User: What surface does this minibinder cover on its target, a PadR transcription regulator N-terminal domain-containing protein?
Target: MNVQFKKGVLELVVLEEIKKTDQYGYELSQNIGKHLSIADGTLYPMLRRLVKEGVLETYSGKESSGPARKYYKITDSGKIHLEALKVEWRELVSAVERLISEKEG
Starting binder: PSEETKREARELIKELKEIIKSGDNPEIAYVMIEILLYILKGKVTKPGVKLYIRILRRFLKRFEREGNKTLARIARRIIRILERILRELEKAEQ

This is the structural model for those sequences.
Amino acid sequence: MNVQFKKGVLELVVLEEIKKTDQYGYELSQNIGKHLSIADGTLYPMLRRLVKEGVLETYSGKESSGPARKYYKITDSGKIHLEALKVEWRELVSAVERLISEKEG
Amino acid sequence: PSEETKREARELIKELKEIIKSGDNPEIAYVMIEILLYILKGKVTKPGVKLYIRILRRFLKRFEREGNKTLARIARRIIRILERILRELEKAEQ
């Protein structure tokens, strides 16, 4: 439960961040870190899986100088997946809130 | 996708629109419509199709647990369409 809860929440947050703007891995780690504690050992395998599943795609980009970066972009399939995750999240939150309210009654 | 598949997808969209009007799981019905629109656009990929089958199987388990026969039937129909498309994509690679 707790492990699966964390995984579902983290994936939703990752996809929302990438949907806002294409990002490379370090940048994404920093931006998510403002909201959630996340280890690189968790983030990069998730990104690799999401690319393999067709949720994300990658491209090389270069800003001004320095090495090219691998950017992650959400695909059309990924946007639909994200909406499905949001539905499941809202239902979970609603169910938990109902249980919490009934506990006092 | 074949013309028969397109016709089936459009018919399922019509059913889902009526379900949305009735208030029965409207957010899930909307996601199912988006999957059907993806099929109609014809820009399907093997990873995308496999992903949608997994999503729909999770919805199907929920509908079956809740006794929602109408949405369960629709989910099964969409899964069957996607499985057919997946087989066609796998044949095209050979």

Advisor: It covers a helical stretch from D76 to E91, plus the nearby K52 to V55. The target's I80, A84 and V87 form a nonpolar strip bordered by acidic residues, facing the binder's second and third helices. All structures and outcomes here are computed, not measured.

User: What does N to R at position 25, in a binder loop, do?

Advisor: Predicted stability is about unchanged. N25 only grazes the target's E91, while arginine forms a salt bridge with it, and the binder's Y52 gains a hydrogen bond to the target's S77. Neither brings a clear benefit, so the starting sequence remains the working design.

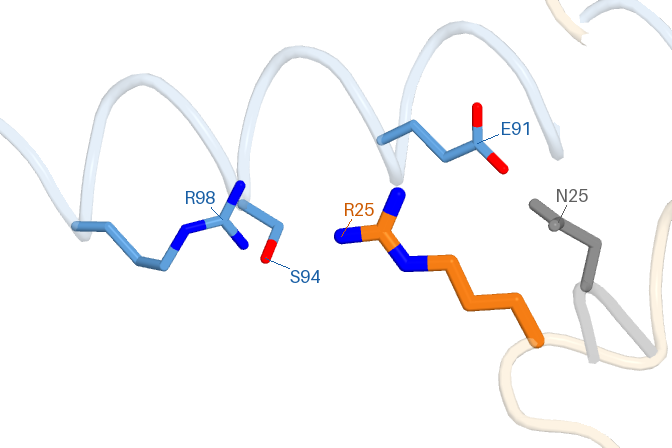
N to R at position 25 near the target's E91, S94 and R98, with the old side chain gray, the new one orange and target residues blue. These views use one predicted model apiece and draw its polar contacts as dashes; some don't hold up in repeat predictions, and the text doesn't count them.

User: And L to K at position 51, in helix 3?

Advisor: This mutant is expected to be a weaker binder. L51 rests against the target's V55 and H81, and with lysine no reliable binding arrangement emerges. A charge probably suits that partly nonpolar pocket poorly.

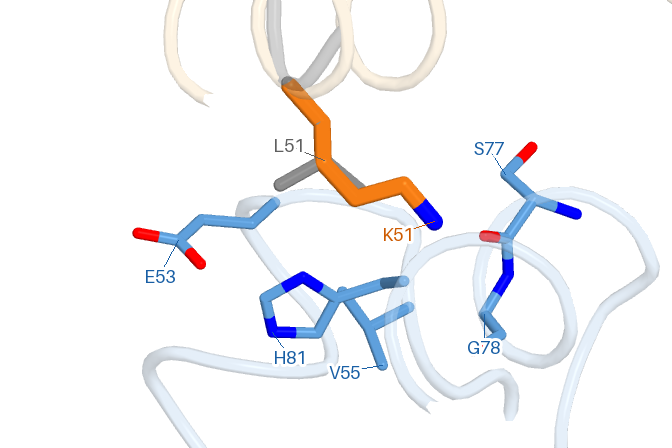
L to K at position 51, overlaid on the earlier pose, with the target's E53, V55, S77, G78 and H81.

User: How about E to R at position 27 with R to Q at position 58?

Advisor: The pair is predicted to destabilize the complex. In the working design, E27 touches the target's V87 and pairs with its R90, while R58 pairs with its E88. Reversing one charge and removing the other leaves the binder's placement uncertain, and either could be responsible.

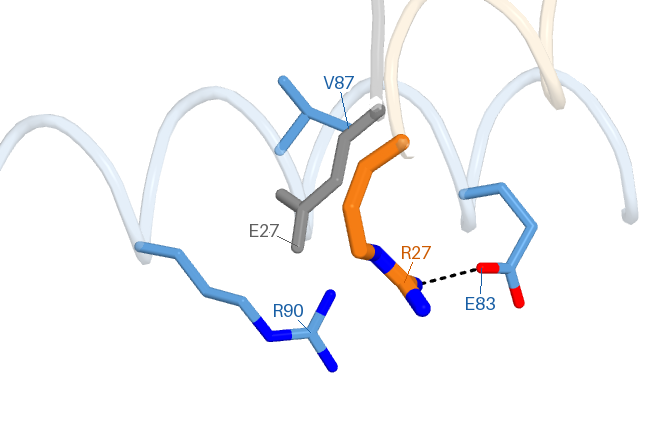
E to R at position 27, with the target's E83, V87 and R90.

User: What about I to V at position 55?

Advisor: Expected binding stays about level, and isoleucine is kept. I55 meets the target's H81 and A84; the shorter valine reaches only A84, which seems to suffice.

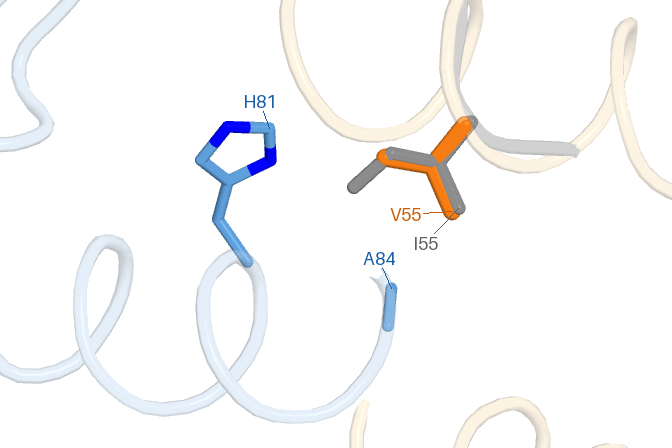
I to V at position 55, with the target's H81 and A84.

User: Take I to A at position 28 with P to F at position 47.

Advisor: A weaker binder is expected, with no dependable position on the target. I28 lies against the target's V87, and P47 skims its E53 and G54. Alanine may give up useful surface, or phenylalanine may crowd the edge of the site; the pair cannot tell us which.

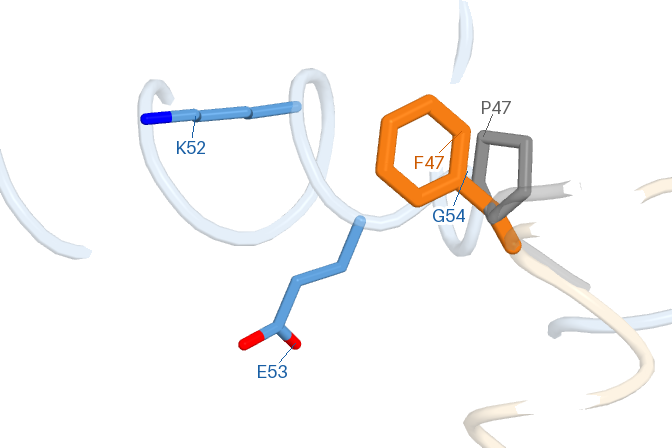
P to F at position 47, with the target's K52, E53 and G54.

User: And V to K at position 31 with L to H at position 51?

Advisor: These are predicted to destabilize the complex. V31 sits against the target's E83 and A84, and L51 against its V55 and H81. Both replacements are larger or more polar, plausibly spoiling a close nonpolar fit, and the mutant has no clear docking position.

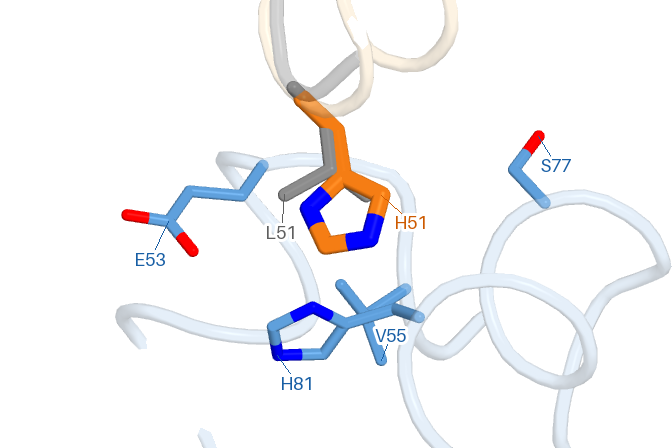
L to H at position 51, overlaid on the earlier pose, with the target's E53, V55, S77 and H81.

User: What does E to M at position 27 do?

Advisor: It is expected to give a weaker binder, whose placement is unresolved. Methionine cannot keep glutamate's salt bridge to the target's R90, and its long, flexible chain apparently offers nothing in return beside V87.

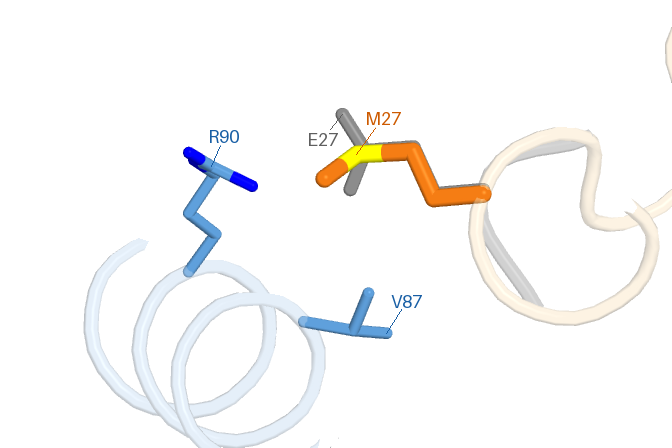
E to M at position 27, overlaid on the earlier pose, with the target's V87 and R90.

User: And I to F at position 55?

Advisor: Predicted stability hardly moves, so isoleucine stays. Phenylalanine keeps the target's A84 but loses H81, while the binder's Y38 and F59 pick up the target's I80 and E88, respectively. This position seems to accept nonpolar residues of varied size.

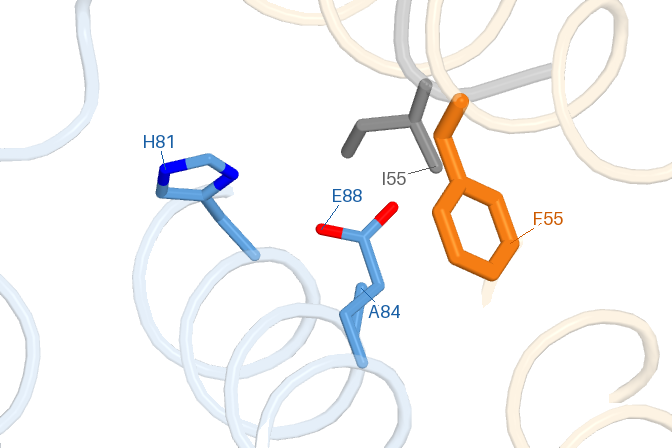
I to F at position 55, with the target's H81, A84 and E88.

User: What about E to P at position 27 with Y to F at position 52?

Advisor: This mutant is expected to be a much stronger binder and becomes the working design. P27 still touches the target's V87, and F52 keeps tyrosine's contacts with its S77 and I80, which the binder's Y38 now joins. Salt bridges from position 27 to the target's R90 and from the binder's R54 to the target's E53 disappear, so neither is essential. Proline may steady the start of helix 2, and losing a hydroxyl may ease burial at 52, but the credit cannot be divided.

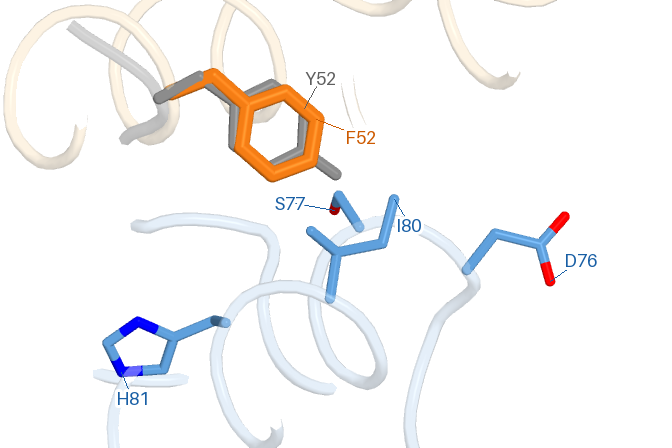
Y to F at position 52, with the target's D76, S77, I80 and H81.

User: Then K to N at position 41 with F to P at position 52?

Advisor: Together they are predicted to destabilize the complex. Position 41 loses a faint contact with the target's D76, and P52 lets go of I80 and only brushes S77. The binder's I35, Y38 and F59 find new contacts, but its E34 loses I80 and Y38 loses S77. Proline may distort helix 3, though it is not tested alone.

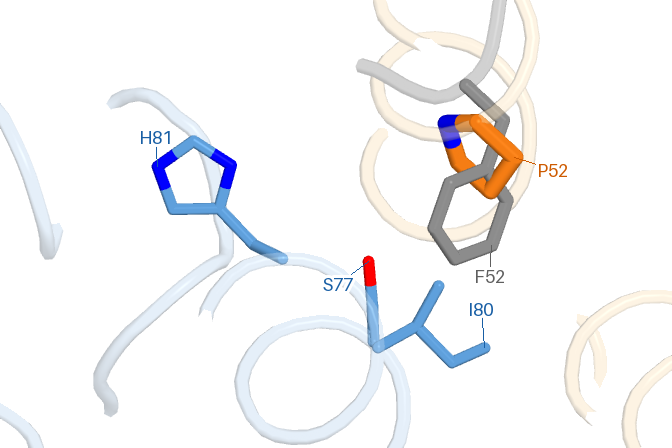
F to P at position 52, with the target's S77, I80 and H81.

User: How does V to A at position 31 fare?

Advisor: It is predicted to destabilize the complex severely. Valine nestles against the target's E83 and A84, and with alanine no trustworthy arrangement remains. Those two extra methyl groups probably fill space at the center of the interface.

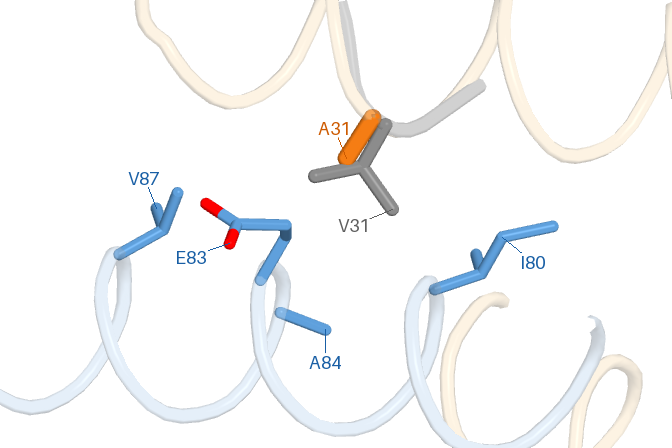
V to A at position 31, with the target's I80, E83, A84 and V87.

User: And I to T at position 28 with R to K at position 62?

Advisor: The pair is predicted to stabilize the complex, and both carry forward. I28 by now only skims the target's V87 and E91, and threonine skims just V87. K62 keeps arginine's salt bridge to E91 and also lies against that residue. The closer fit may help, although neither mutation is isolated.

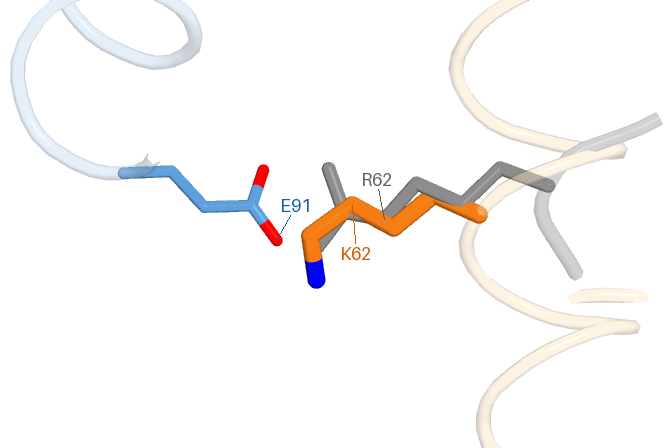
R to K at position 62, with the target's E91.

User: What about K to R at position 14, in helix 1?

Advisor: No real change in binding is expected, and lysine stays. Neither side chain makes lasting contact with the target.

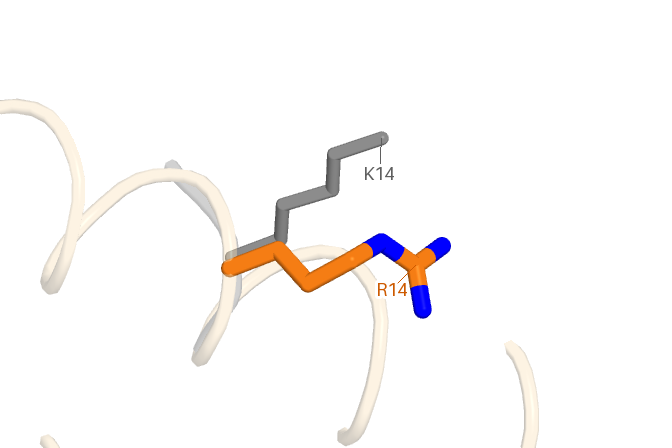
K to R at position 14, with no target residue close enough to draw.

User: And L to A at position 40 with K to A at position 61?

Advisor: Predicted stability is much the same, so neither is adopted. Both positions stay clear of the target. The binder's Y38 slips off the target's S77 and I80, with no evident cost.

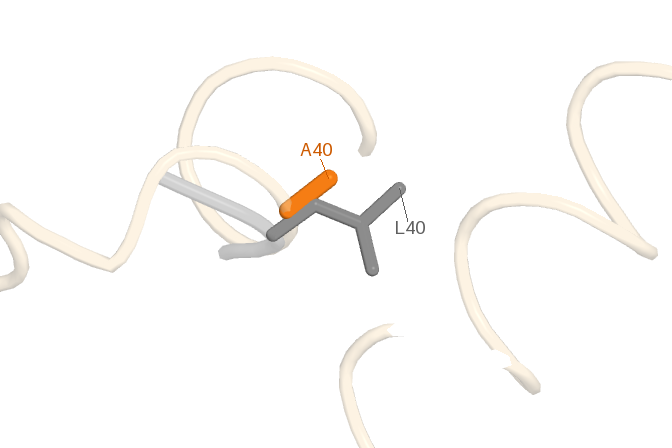
L to A at position 40, with no target residue close enough to draw.

User: What does F to L at position 52 do?

Advisor: The mutant is expected to be a stronger binder and takes over as the working design. Leucine keeps the contacts with the target's S77 and I80. The binder's I35 now reaches I80 and its Y38 reaches D76, while its F59 leaves the target's E88. A smaller nonpolar side chain may let helix 2 settle closer.

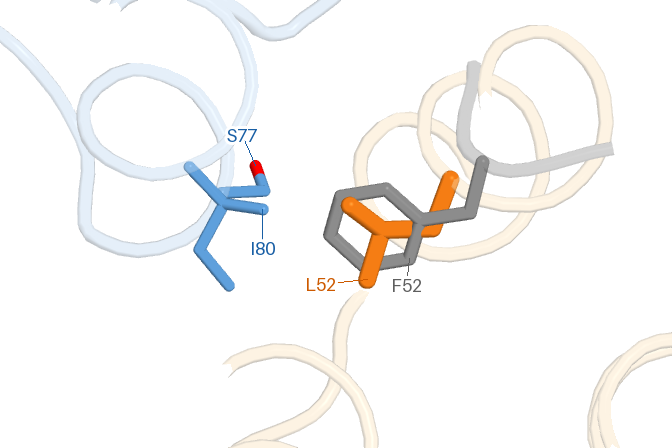
F to L at position 52, with the target's S77 and I80.

User: How about T to D at position 28 with R to I at position 58?

Advisor: A far weaker binder is expected. Where T28 grazes the target's V87, aspartate puts a negative charge near its E91. Isoleucine trades R58's salt bridge with the target's E88 for a glancing touch. Both changes plausibly clash with this acidic region's preference for positive partners.

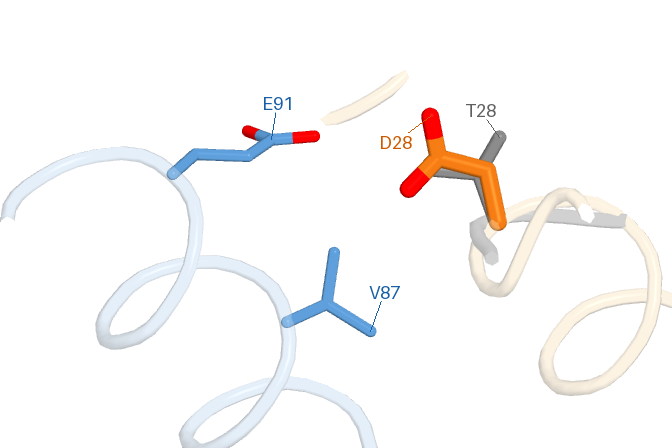
T to D at position 28, with the target's V87 and E91.

User: And Y to E at position 38 with F to N at position 59?

Advisor: They are predicted to destabilize the complex greatly. Y38 covers the target's D76, S77 and I80, and F59 covers its A84. The mutant binds in a different pose, with E38 against the target's I100 and N59 just reaching E88. Losing both aromatic rings probably removes packing that holds the original orientation.

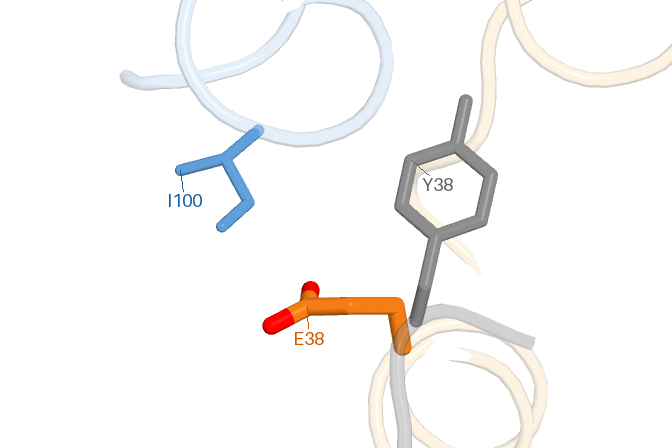
Y to E at position 38, with the old binder overlaid on the new pose, near the target's I100.

User: What about I to S at position 35 with L to Y at position 52?

Advisor: This mutant is expected to be a much weaker binder, with no well-defined placement. I35 and L52 both press on the target's I80, and L52 also meets S77. Serine removes nonpolar surface while tyrosine adds bulk and a hydroxyl. The starting design accommodates Y52, so tyrosine alone may not explain the loss.

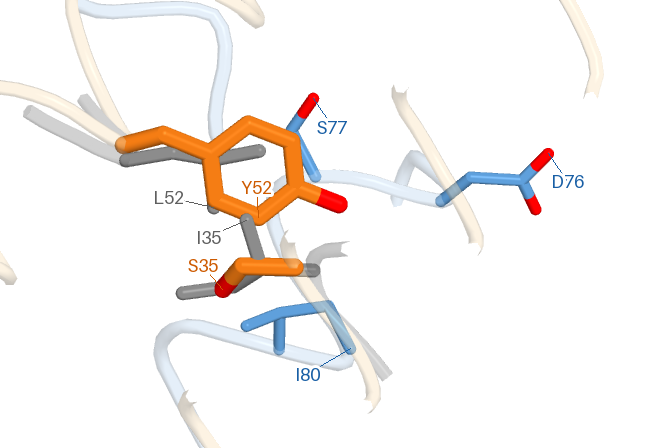
L to Y at position 52 and I to S at position 35, with the target's D76, S77 and I80.

User: And P to L at position 27 with V to Y at position 31?

Advisor: A large destabilization of the complex is predicted, and the docking becomes unreliable. P27 fits against the target's V87, and V31 against its E83 and A84. Both replacements are bulkier and may hold the helices apart, though their effects are not separated.

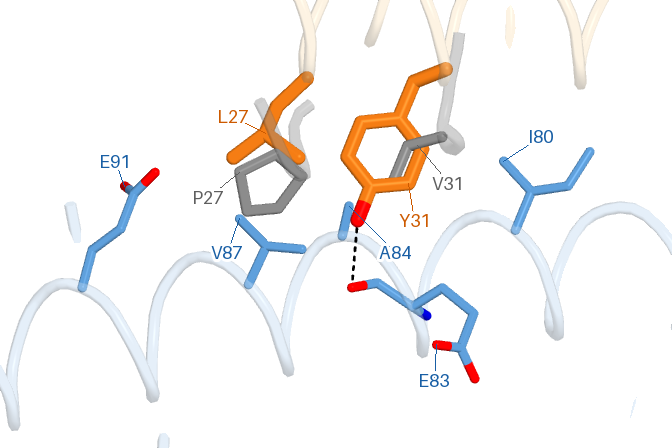
V to Y at position 31 and P to L at position 27, with the target's I80, E83, A84, V87 and E91.

User: Which design comes out best, and what does this target want?

Advisor: The best overall is this sequence: PSEETKREARELIKELKEIIKSGDNPPTAYVMIEILLYILKGKVTKPGVKLLIRILRRFLKKFEREGNKTLARIARRIIRILERILRELEKAEQ

It carries E to P at position 27, I to T at position 28, Y to L at position 52 and R to K at position 62. It is expected to be a much stronger binder than the start, and its interface is modelled with confidence.

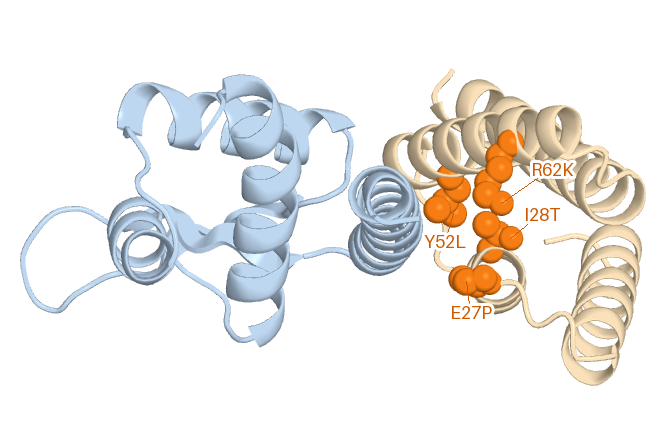
The final complex, with the target pale blue, the binder pale orange and side chains that differ from the start as orange spheres.

The predictions favor closely fitted nonpolar side chains along the target's I80, A84 and V87. The clearest single-mutation evidence supports the binder's V31 against E83 and A84, its L51 against V55 and H81, and its L52 against S77 and I80. Position 55 accepts valine, isoleucine or phenylalanine. Paired mutants lend less direct support to the binder's P27, I35, Y38 and F59, and to positive residues at 58 and 62 facing the target's E88 and E91.

The predictions argue against shrinking V31, charging position 51 or placing methionine at 27. Less certainly, they disfavor bulk at 31, proline at 52 and an acid at 28. An added salt bridge at the rim, or changes away from the interface, bring no expected gain.